# Editing a nanobody against a DUF2283 domain

A lone tyrosine, set beside a glycine in a β-strand, marks the binding site on this target, a DUF2283 domain-containing protein from Bacillaceae. Nothing was tested at the bench: the structures and all effects on binding were computed.

Target sequence: MIKRIEFNKEVKIGYIQVIKEIKAGMVHETDELKVNPYINLDLDKDNRIIGLEIFRDEANALKNASSKDNFYLKRDNMYSLRLNDNEVASRYSYLGLEFCFSEENHRGFIGFDILDISKYPEKTL

Starting nanobody: EVQLVESGGGLVQAGGSLRLSCVASGIDYVSVIMAWYRQPPGNERDWVATILHKHKDYADSVKGRFTVSRDNAKNTLYLQMNSLEPEDTATYYCWDIYLEIWGQGTLVTVSS

This is the structural model for those sequences.
């Protein structure tokens, strides 16, 4: 079974597949999220965020997450992932996603919203 | 059938080097989180290193001596082991955290 969210407690590392399938060679570049150095962005050749590498204390947000058929909460023209019920205190938009954090300093990762559905077609989610 | 196959183990003198490989076959997607573990004779399996696409992390006992890397086009994970010590003697396993499978292991023996 292919899991959309992976977490390894021993080494405090996690991964989120933003798109449902990442094939060999799809990751073209990996960048650091400007506002949070504990989150890296796996980018395809078209600058889509297809995966998230999450480290240290930020990775703890993933420990109780699981892959399911309804991975995203769908609303009209938006998809949302929330890893917990914490209130959003800060946001950061990049490459069609809006990252959500429970602290004003872009820490306490809670999830993200996919706002640019043309860049992220529903069939890939 | 999905398989992980380790190779590159052998007998080496202390201070020497070895490069281990782990080839993944039978899968049509890229493993994202891969790791090396080792099992010293008569002991439990210990974590050695983890690699995502960019991020790498190492057990304290191997930092500065071991380097993990990967070639996604070949679905291959590498472990470069330098400045080997007798305490590094173990069977080395690669592990795909995503599929939760282990390879068969490759034996590394470091003589004093």

Numbering runs sequentially along each chain and follows no antibody scheme. Edited residues belong to the binder, and the residues they touch belong to the target.

## Tyr29Trp and Tyr98His

Tyr29, in CDR1, grazed target residues Ile22 to Ala24, while Tyr98, in CDR3, rested against Glu6. Introduced into the starting binder, Tyr29Trp and Tyr98His left predicted affinity about the same and were not kept. Trp29 only brushed Ala24, and His98 hydrogen-bonded to Glu6, perhaps an even exchange for the lost packing.

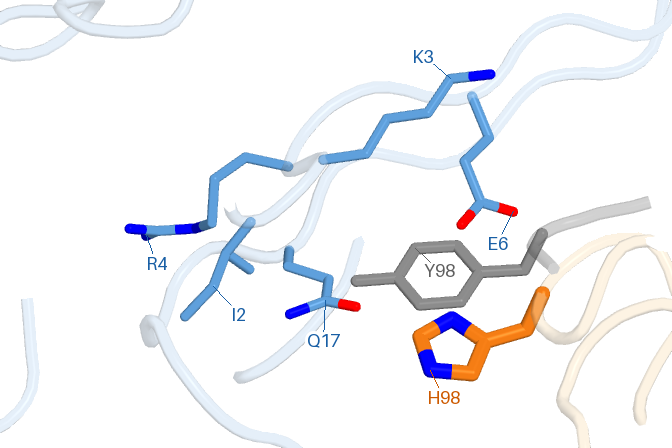
Tyr98His with target Lys3, Glu6 and Gln17; in close-ups the old side chain is gray, the new one orange and the target blue. Here and below, any dashes link polar atoms that lie close in one sampled model; only those that persist from model to model count as bonds in the text.

## Asp28Glu and Lys54Glu

Asp28 had no lasting contact, whereas Lys54, in CDR2, touched Thr30 and made a backbone hydrogen bond with Glu53. The verdict on Asp28Glu with Lys54Glu was reduced predicted binding, and both were dropped. The complex could not be modelled reliably, so repulsion between Glu54 and target Glu53 remained a conjecture.

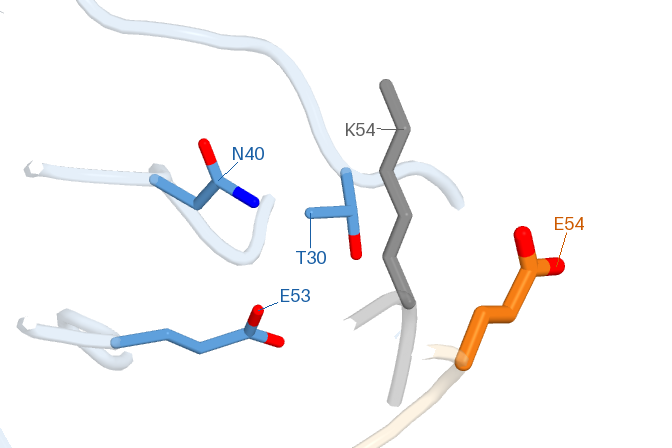
Lys54Glu with target Thr30, Asn40 and Glu53.

## Val32Phe and Ile97Ala

Val32, in CDR1, lay against Tyr15, and Ile97, in CDR3, skimmed Glu6 and Asn8. With Val32Phe and Ile97Ala, predicted affinity increased greatly, making this the best design so far. Phe32 spanned Glu6, Tyr15, Gln17 and Ile22, while Ala97 met Glu6 and formed a backbone hydrogen bond with Lys3. Binder Phe32 and Ile33 both gained backbone hydrogen bonds to Glu6. A broader ring and a smaller neighbour may together have seated the loops closer.

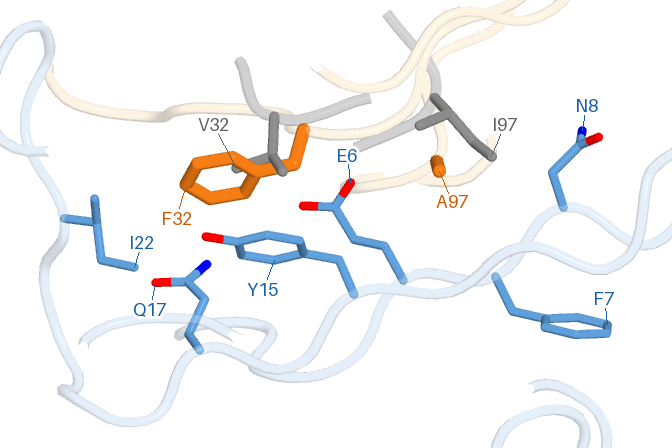
Val32Phe and Ile97Ala with target Glu6, Tyr15, Gln17 and Ile22.

## Asp57Tyr and Tyr98Arg

Asp57, in CDR2, now touched Val11, and Tyr98 hydrogen-bonded with Lys3. Asp57Tyr and Tyr98Arg rendered the binder more potent in the model, and both were carried forward. Tyr57 covered Val11 and Ile13, plausibly suiting these nonpolar residues better than a carboxylate. Arg98 bonded to the Lys3 backbone and brought positive charge alongside Glu6.

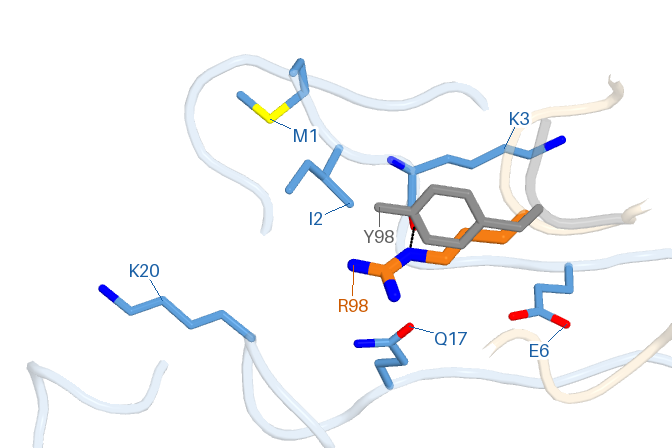
Tyr98Arg with target Lys3, Glu6 and Gln17.

## Thr50Tyr and Tyr57Asn

Thr50, in CDR2, hydrogen-bonded to Asn8 and touched Val11, next to where Tyr57 covered Val11 and Ile13. The computed effect of Thr50Tyr and Tyr57Asn on binding was detrimental, so neither was retained. Tyr50 reached Val11 and Ile13 but gave up Asn8, and Asn57 lost touch with the target. Relocating the ring apparently did not repay those losses.

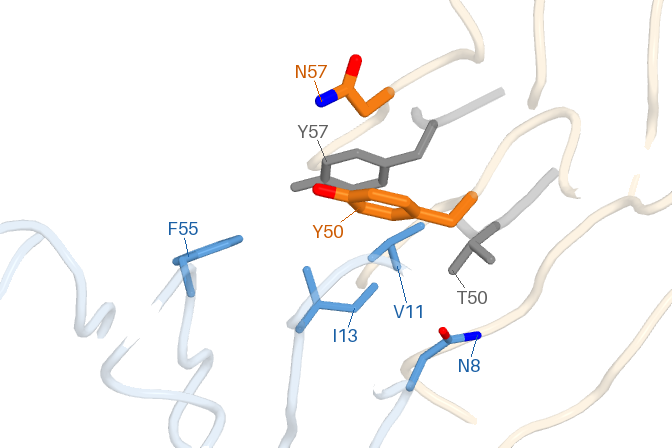
Thr50Tyr and Tyr57Asn with target Asn8, Val11 and Ile13.

## Ile33Phe and Thr50Leu

Ile33, in CDR1, fitted against Glu6, Ile13 and Gly14, while Thr50 bonded to Asn8. Once Ile33Phe and Thr50Leu were made, the binder was predicted to grip far more loosely than the best design so far, and both were discarded. No trustworthy pose emerged, though crowding by the ring and loss of the threonine hydroxyl were possible causes.

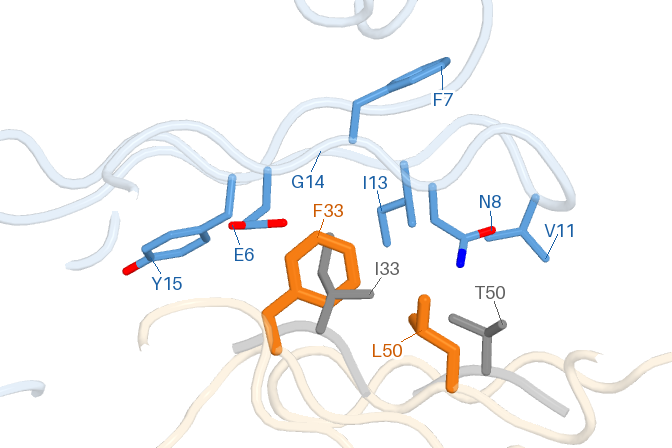
Ile33Phe and Thr50Leu with target Glu6, Asn8, Ile13 and Gly14.

## Asp28Ser and Ala97Ser

Asp28 grazed Lys23, and Ala97 sat against Glu6. Introduced together, Asp28Ser and Ala97Ser roughly conserved predicted affinity and were not adopted. Ser28 stayed peripheral, brushing Glu21. Ser97 added a hydrogen bond to Glu6, which may merely have replaced bonds to water.

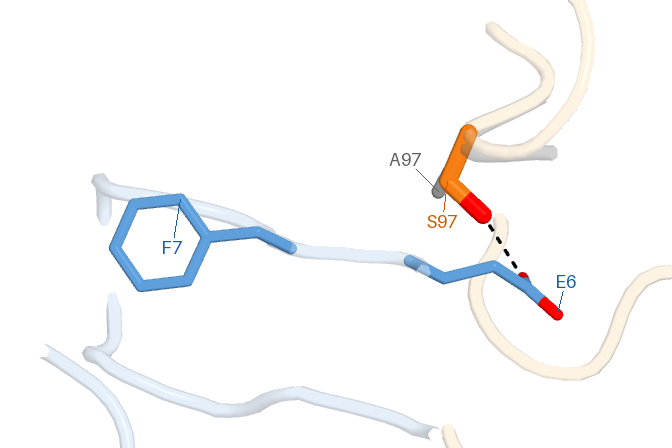
Ala97Ser with target Glu6 and Phe7.

## Thr50Leu and Trp95Arg

Thr50 and the CDR3 residue Trp95 both lay against Asn8. The model's verdict on Thr50Leu with Trp95Arg was sharply reduced binding, and the pair was rejected. Leu50 touched Asn8, Val11 and Ile13 but lacked the hydrogen bond, and Arg95 found no stable partner. Target Asn8 had thus lost both a polar partner and an aromatic cover, a likely source of the decline.

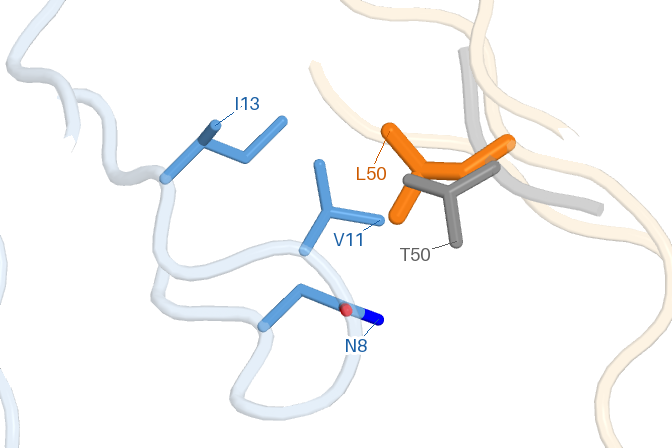
Thr50Leu with target Asn8, Val11 and Ile13.

## Ser31Asp and Tyr57Arg

Ser31, in CDR1, skimmed Glu6, and Tyr57 covered Val11 and Ile13. With Ser31Asp and Tyr57Arg, expected affinity decreased steeply, and neither was kept. Asp31 made no lasting contact, Arg57 retained the tyrosine's partners, and binder Phe32 lost its backbone bond to Glu6. An acid near Glu6, or a charge over nonpolar residues, could have been responsible.

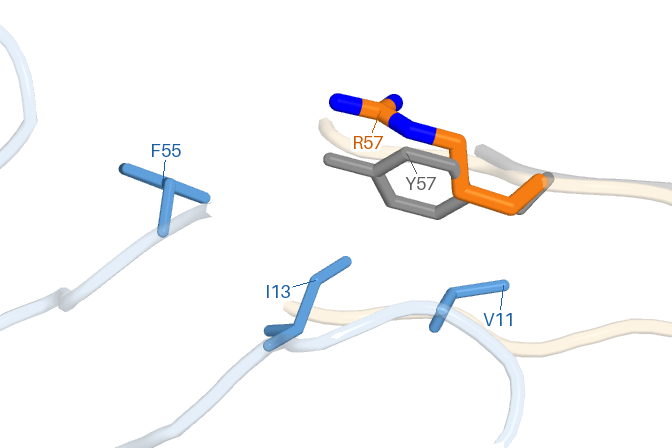
Tyr57Arg with target Val11, Ile13 and Phe55.

## Val30Pro and His55Arg

Val30, in CDR1, touched Lys23 and Ala24, while His55, in CDR2, leaned on target Phe55. Val30Pro and His55Arg rendered the binder more potent by prediction, and this became the best design so far. Arg55 kept Phe55 and added a salt bridge with Glu53. Pro30 left the target, but binder Tyr29 gained a hydrogen bond to the Lys20 backbone. Either charge pairing or a reshaped CDR1 could have helped.

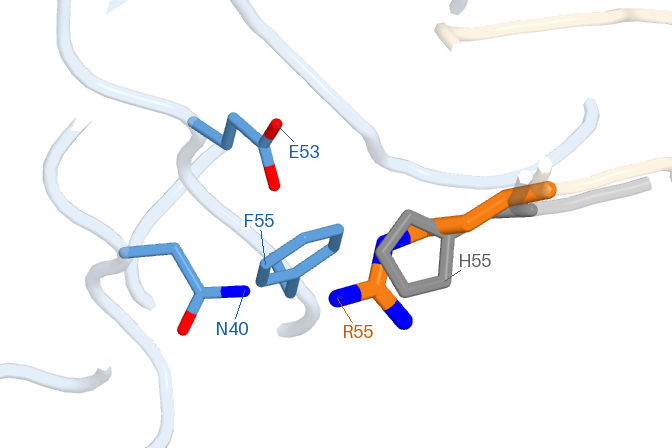
His55Arg with target Asn40, Glu53 and Phe55.

## Tyr29Leu and Leu52Tyr

Tyr29 now hydrogen-bonded to Gln17 and the Lys20 backbone, while Leu52, in CDR2, lay against Ile13 and Glu53. The predicted effect of Tyr29Leu and Leu52Tyr was strongly detrimental, and both were dropped. Leu29 touched Glu21 and Lys23 without those bonds. Tyr52 additionally reached Tyr15 and Phe55, but binder His53 and Tyr57 lost packing, suggesting that the ring displaced its neighbours.

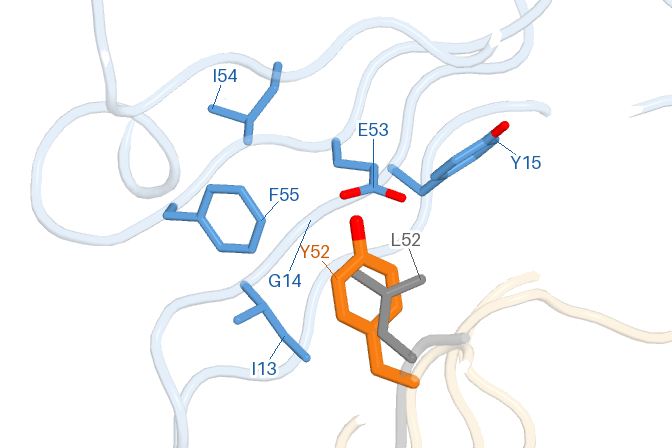
Leu52Tyr with target Ile13, Tyr15, Glu53 and Phe55.

## Arg55Lys and Ala97Asp

Arg55 paired with Glu53 and leaned on Phe55, and Ala97 touched Glu6. Once Arg55Lys and Ala97Asp were made, the modelled grip loosened, so neither was retained. Lys55 preserved the arginine's contacts, and Asp97 gained a salt bridge with Lys3 and a bond to the Phe7 backbone. These contacts did not explain the decline, although binder Tyr37 lost its bond to Asn8, Trp95 left that residue, and Asp97 placed like charge beside Glu6.

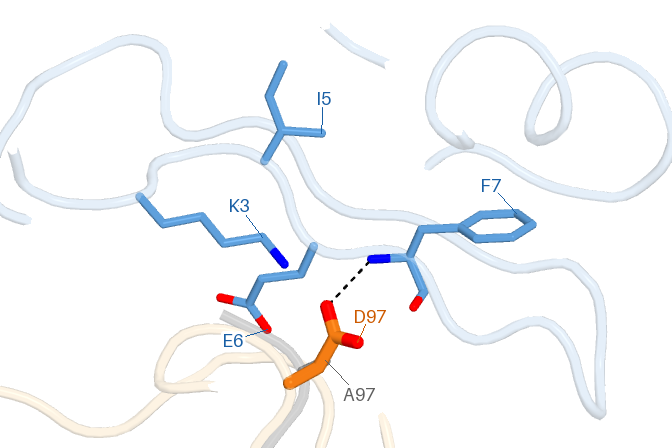
Ala97Asp with target Lys3, Glu6 and Phe7.

## His53Tyr and Arg98Trp

His53, in CDR2, hydrogen-bonded to Asp42 and Glu53, while Arg98 formed a salt bridge with Glu6 and bonded to Gln17. Introduced together, His53Tyr and Arg98Trp compromised predicted affinity and were set aside. Tyr53 touched only Val27. Trp98 lay against Lys3 and Glu6 and bonded to the Lys3 backbone, but offered no charge. The target's acids had probably lost useful partners.

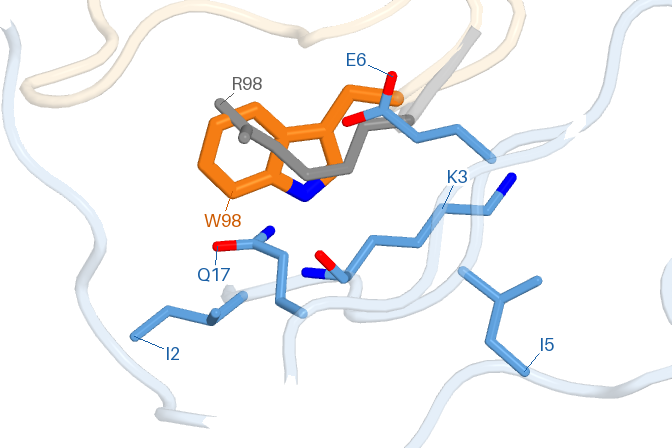
Arg98Trp with target Lys3, Glu6 and Gln17.

## Ile33Thr and Thr50Ile

Ile33 fitted against Glu6, Ile13 and Gly14, and Thr50 bonded to Asn8. The computed verdict on Ile33Thr with Thr50Ile was greatly reduced binding, and the exchange was rejected. Thr33 hydrogen-bonded to Glu6 but lost the packing, while Ile50 touched only Val11. The nonpolar side chain and the hydroxyl each seemed better suited to their original positions.

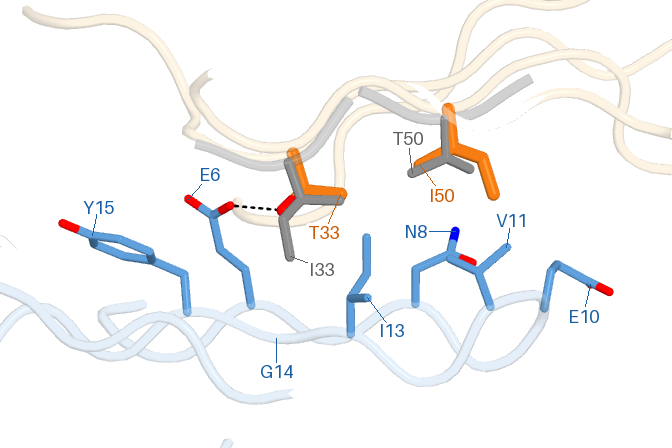
Ile33Thr and Thr50Ile with target Glu6, Asn8, Val11 and Ile13.

## Ser31Met and Phe32Pro

Ser31 brushed Glu6, while Phe32 spanned Glu6, Tyr15, Gln17 and Ile22. With Ser31Met and Phe32Pro, predicted affinity decreased markedly, and both were discarded. Met31 found no lasting contact. Pro32 reached only Glu6 and Tyr15 and lost the backbone bond to Glu6. Proline lacks both an aromatic ring and an amide hydrogen, which probably mattered here.

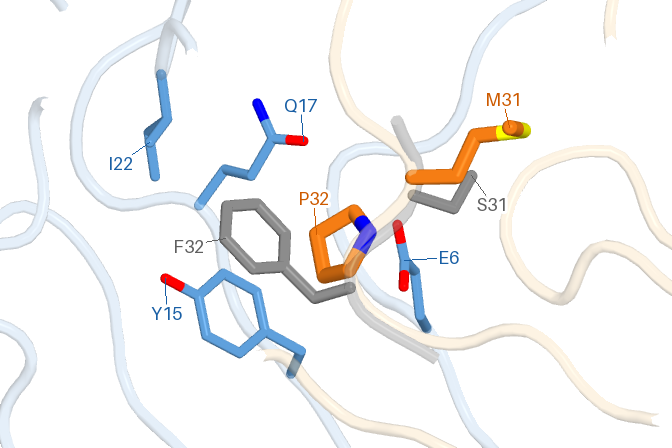
Ser31Met and Phe32Pro with target Glu6, Tyr15, Gln17 and Ile22.

## Tyr29Asn and Leu52Tyr

Tyr29 bonded to Gln17 and the Lys20 backbone, and Leu52 touched Ile13 and Glu53. Tyr29Asn and Leu52Tyr rendered the binder less potent in the model and were not kept. Asn29 bonded to Glu21 instead. Tyr52 added Tyr15 and a hydrogen bond to Glu53, but binder His53 lost Asp42. The decline was milder than with Leu29, perhaps because asparagine retained a polar contact.

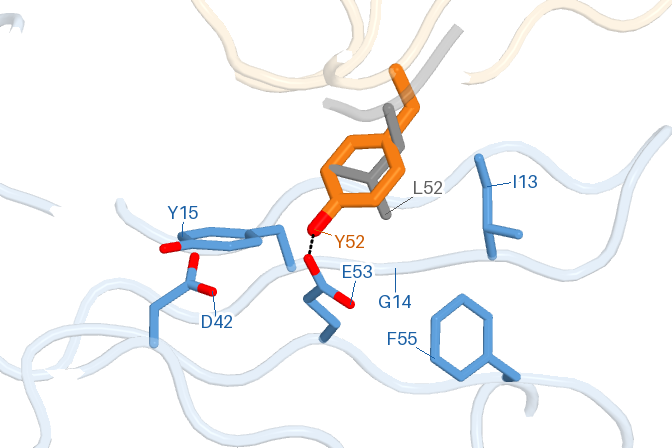
Leu52Tyr with target Ile13, Tyr15, Asp42 and Glu53.

## Val30Pro, Val32Phe, His55Arg, Asp57Tyr, Ile97Ala and Tyr98Arg

The best design overall combined these edits. It was predicted to bind far better than the starting nanobody, through a confidently modelled interface.

Final nanobody: EVQLVESGGGLVQAGGSLRLSCVASGIDYPSFIMAWYRQPPGNERDWVATILHKRKYYADSVKGRFTVSRDNAKNTLYLQMNSLEPEDTATYYCWDARLEIWGQGTLVTVSS

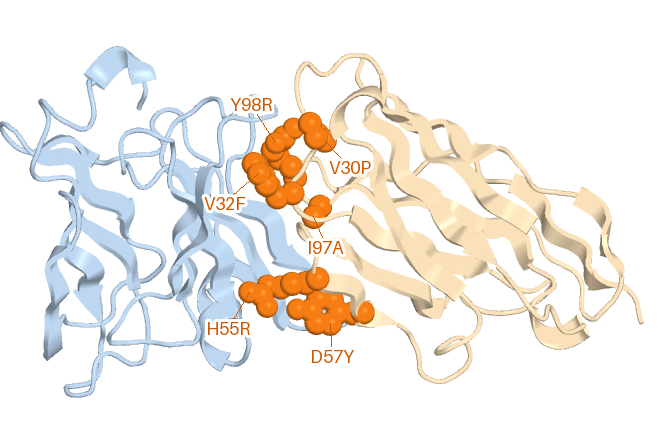
The final complex, with the target pale blue, the binder pale orange and side chains that differ from the start as orange spheres.

Because edits came in pairs, individual preferences remained inferences. Around target Glu6, the predictions favored an aromatic at binder position 32, isoleucine at 33, a small uncharged residue at 97 and arginine at 98. At target Asn8, they favored the hydroxyl of binder Thr50 and the ring of Trp95, with framework Tyr37 and Trp47 engaging nearby Glu10. Target Val11 and Ile13 suited binder Tyr57 and Leu52, the acids Asp42 and Glu53 suited His53 and Arg55, and Gln17 and the Lys20 backbone suited Tyr29.

The predictions disfavored replacing binder Thr50, Ile33 or the tyrosine at 29 with residues that gave up their contacts, and likewise proline at 32, tyrosine at 52 and acids at 31, 54 or 97. Added hydrogen bonds or salt bridges brought no predicted gain in several designs where established neighbouring contacts were lost.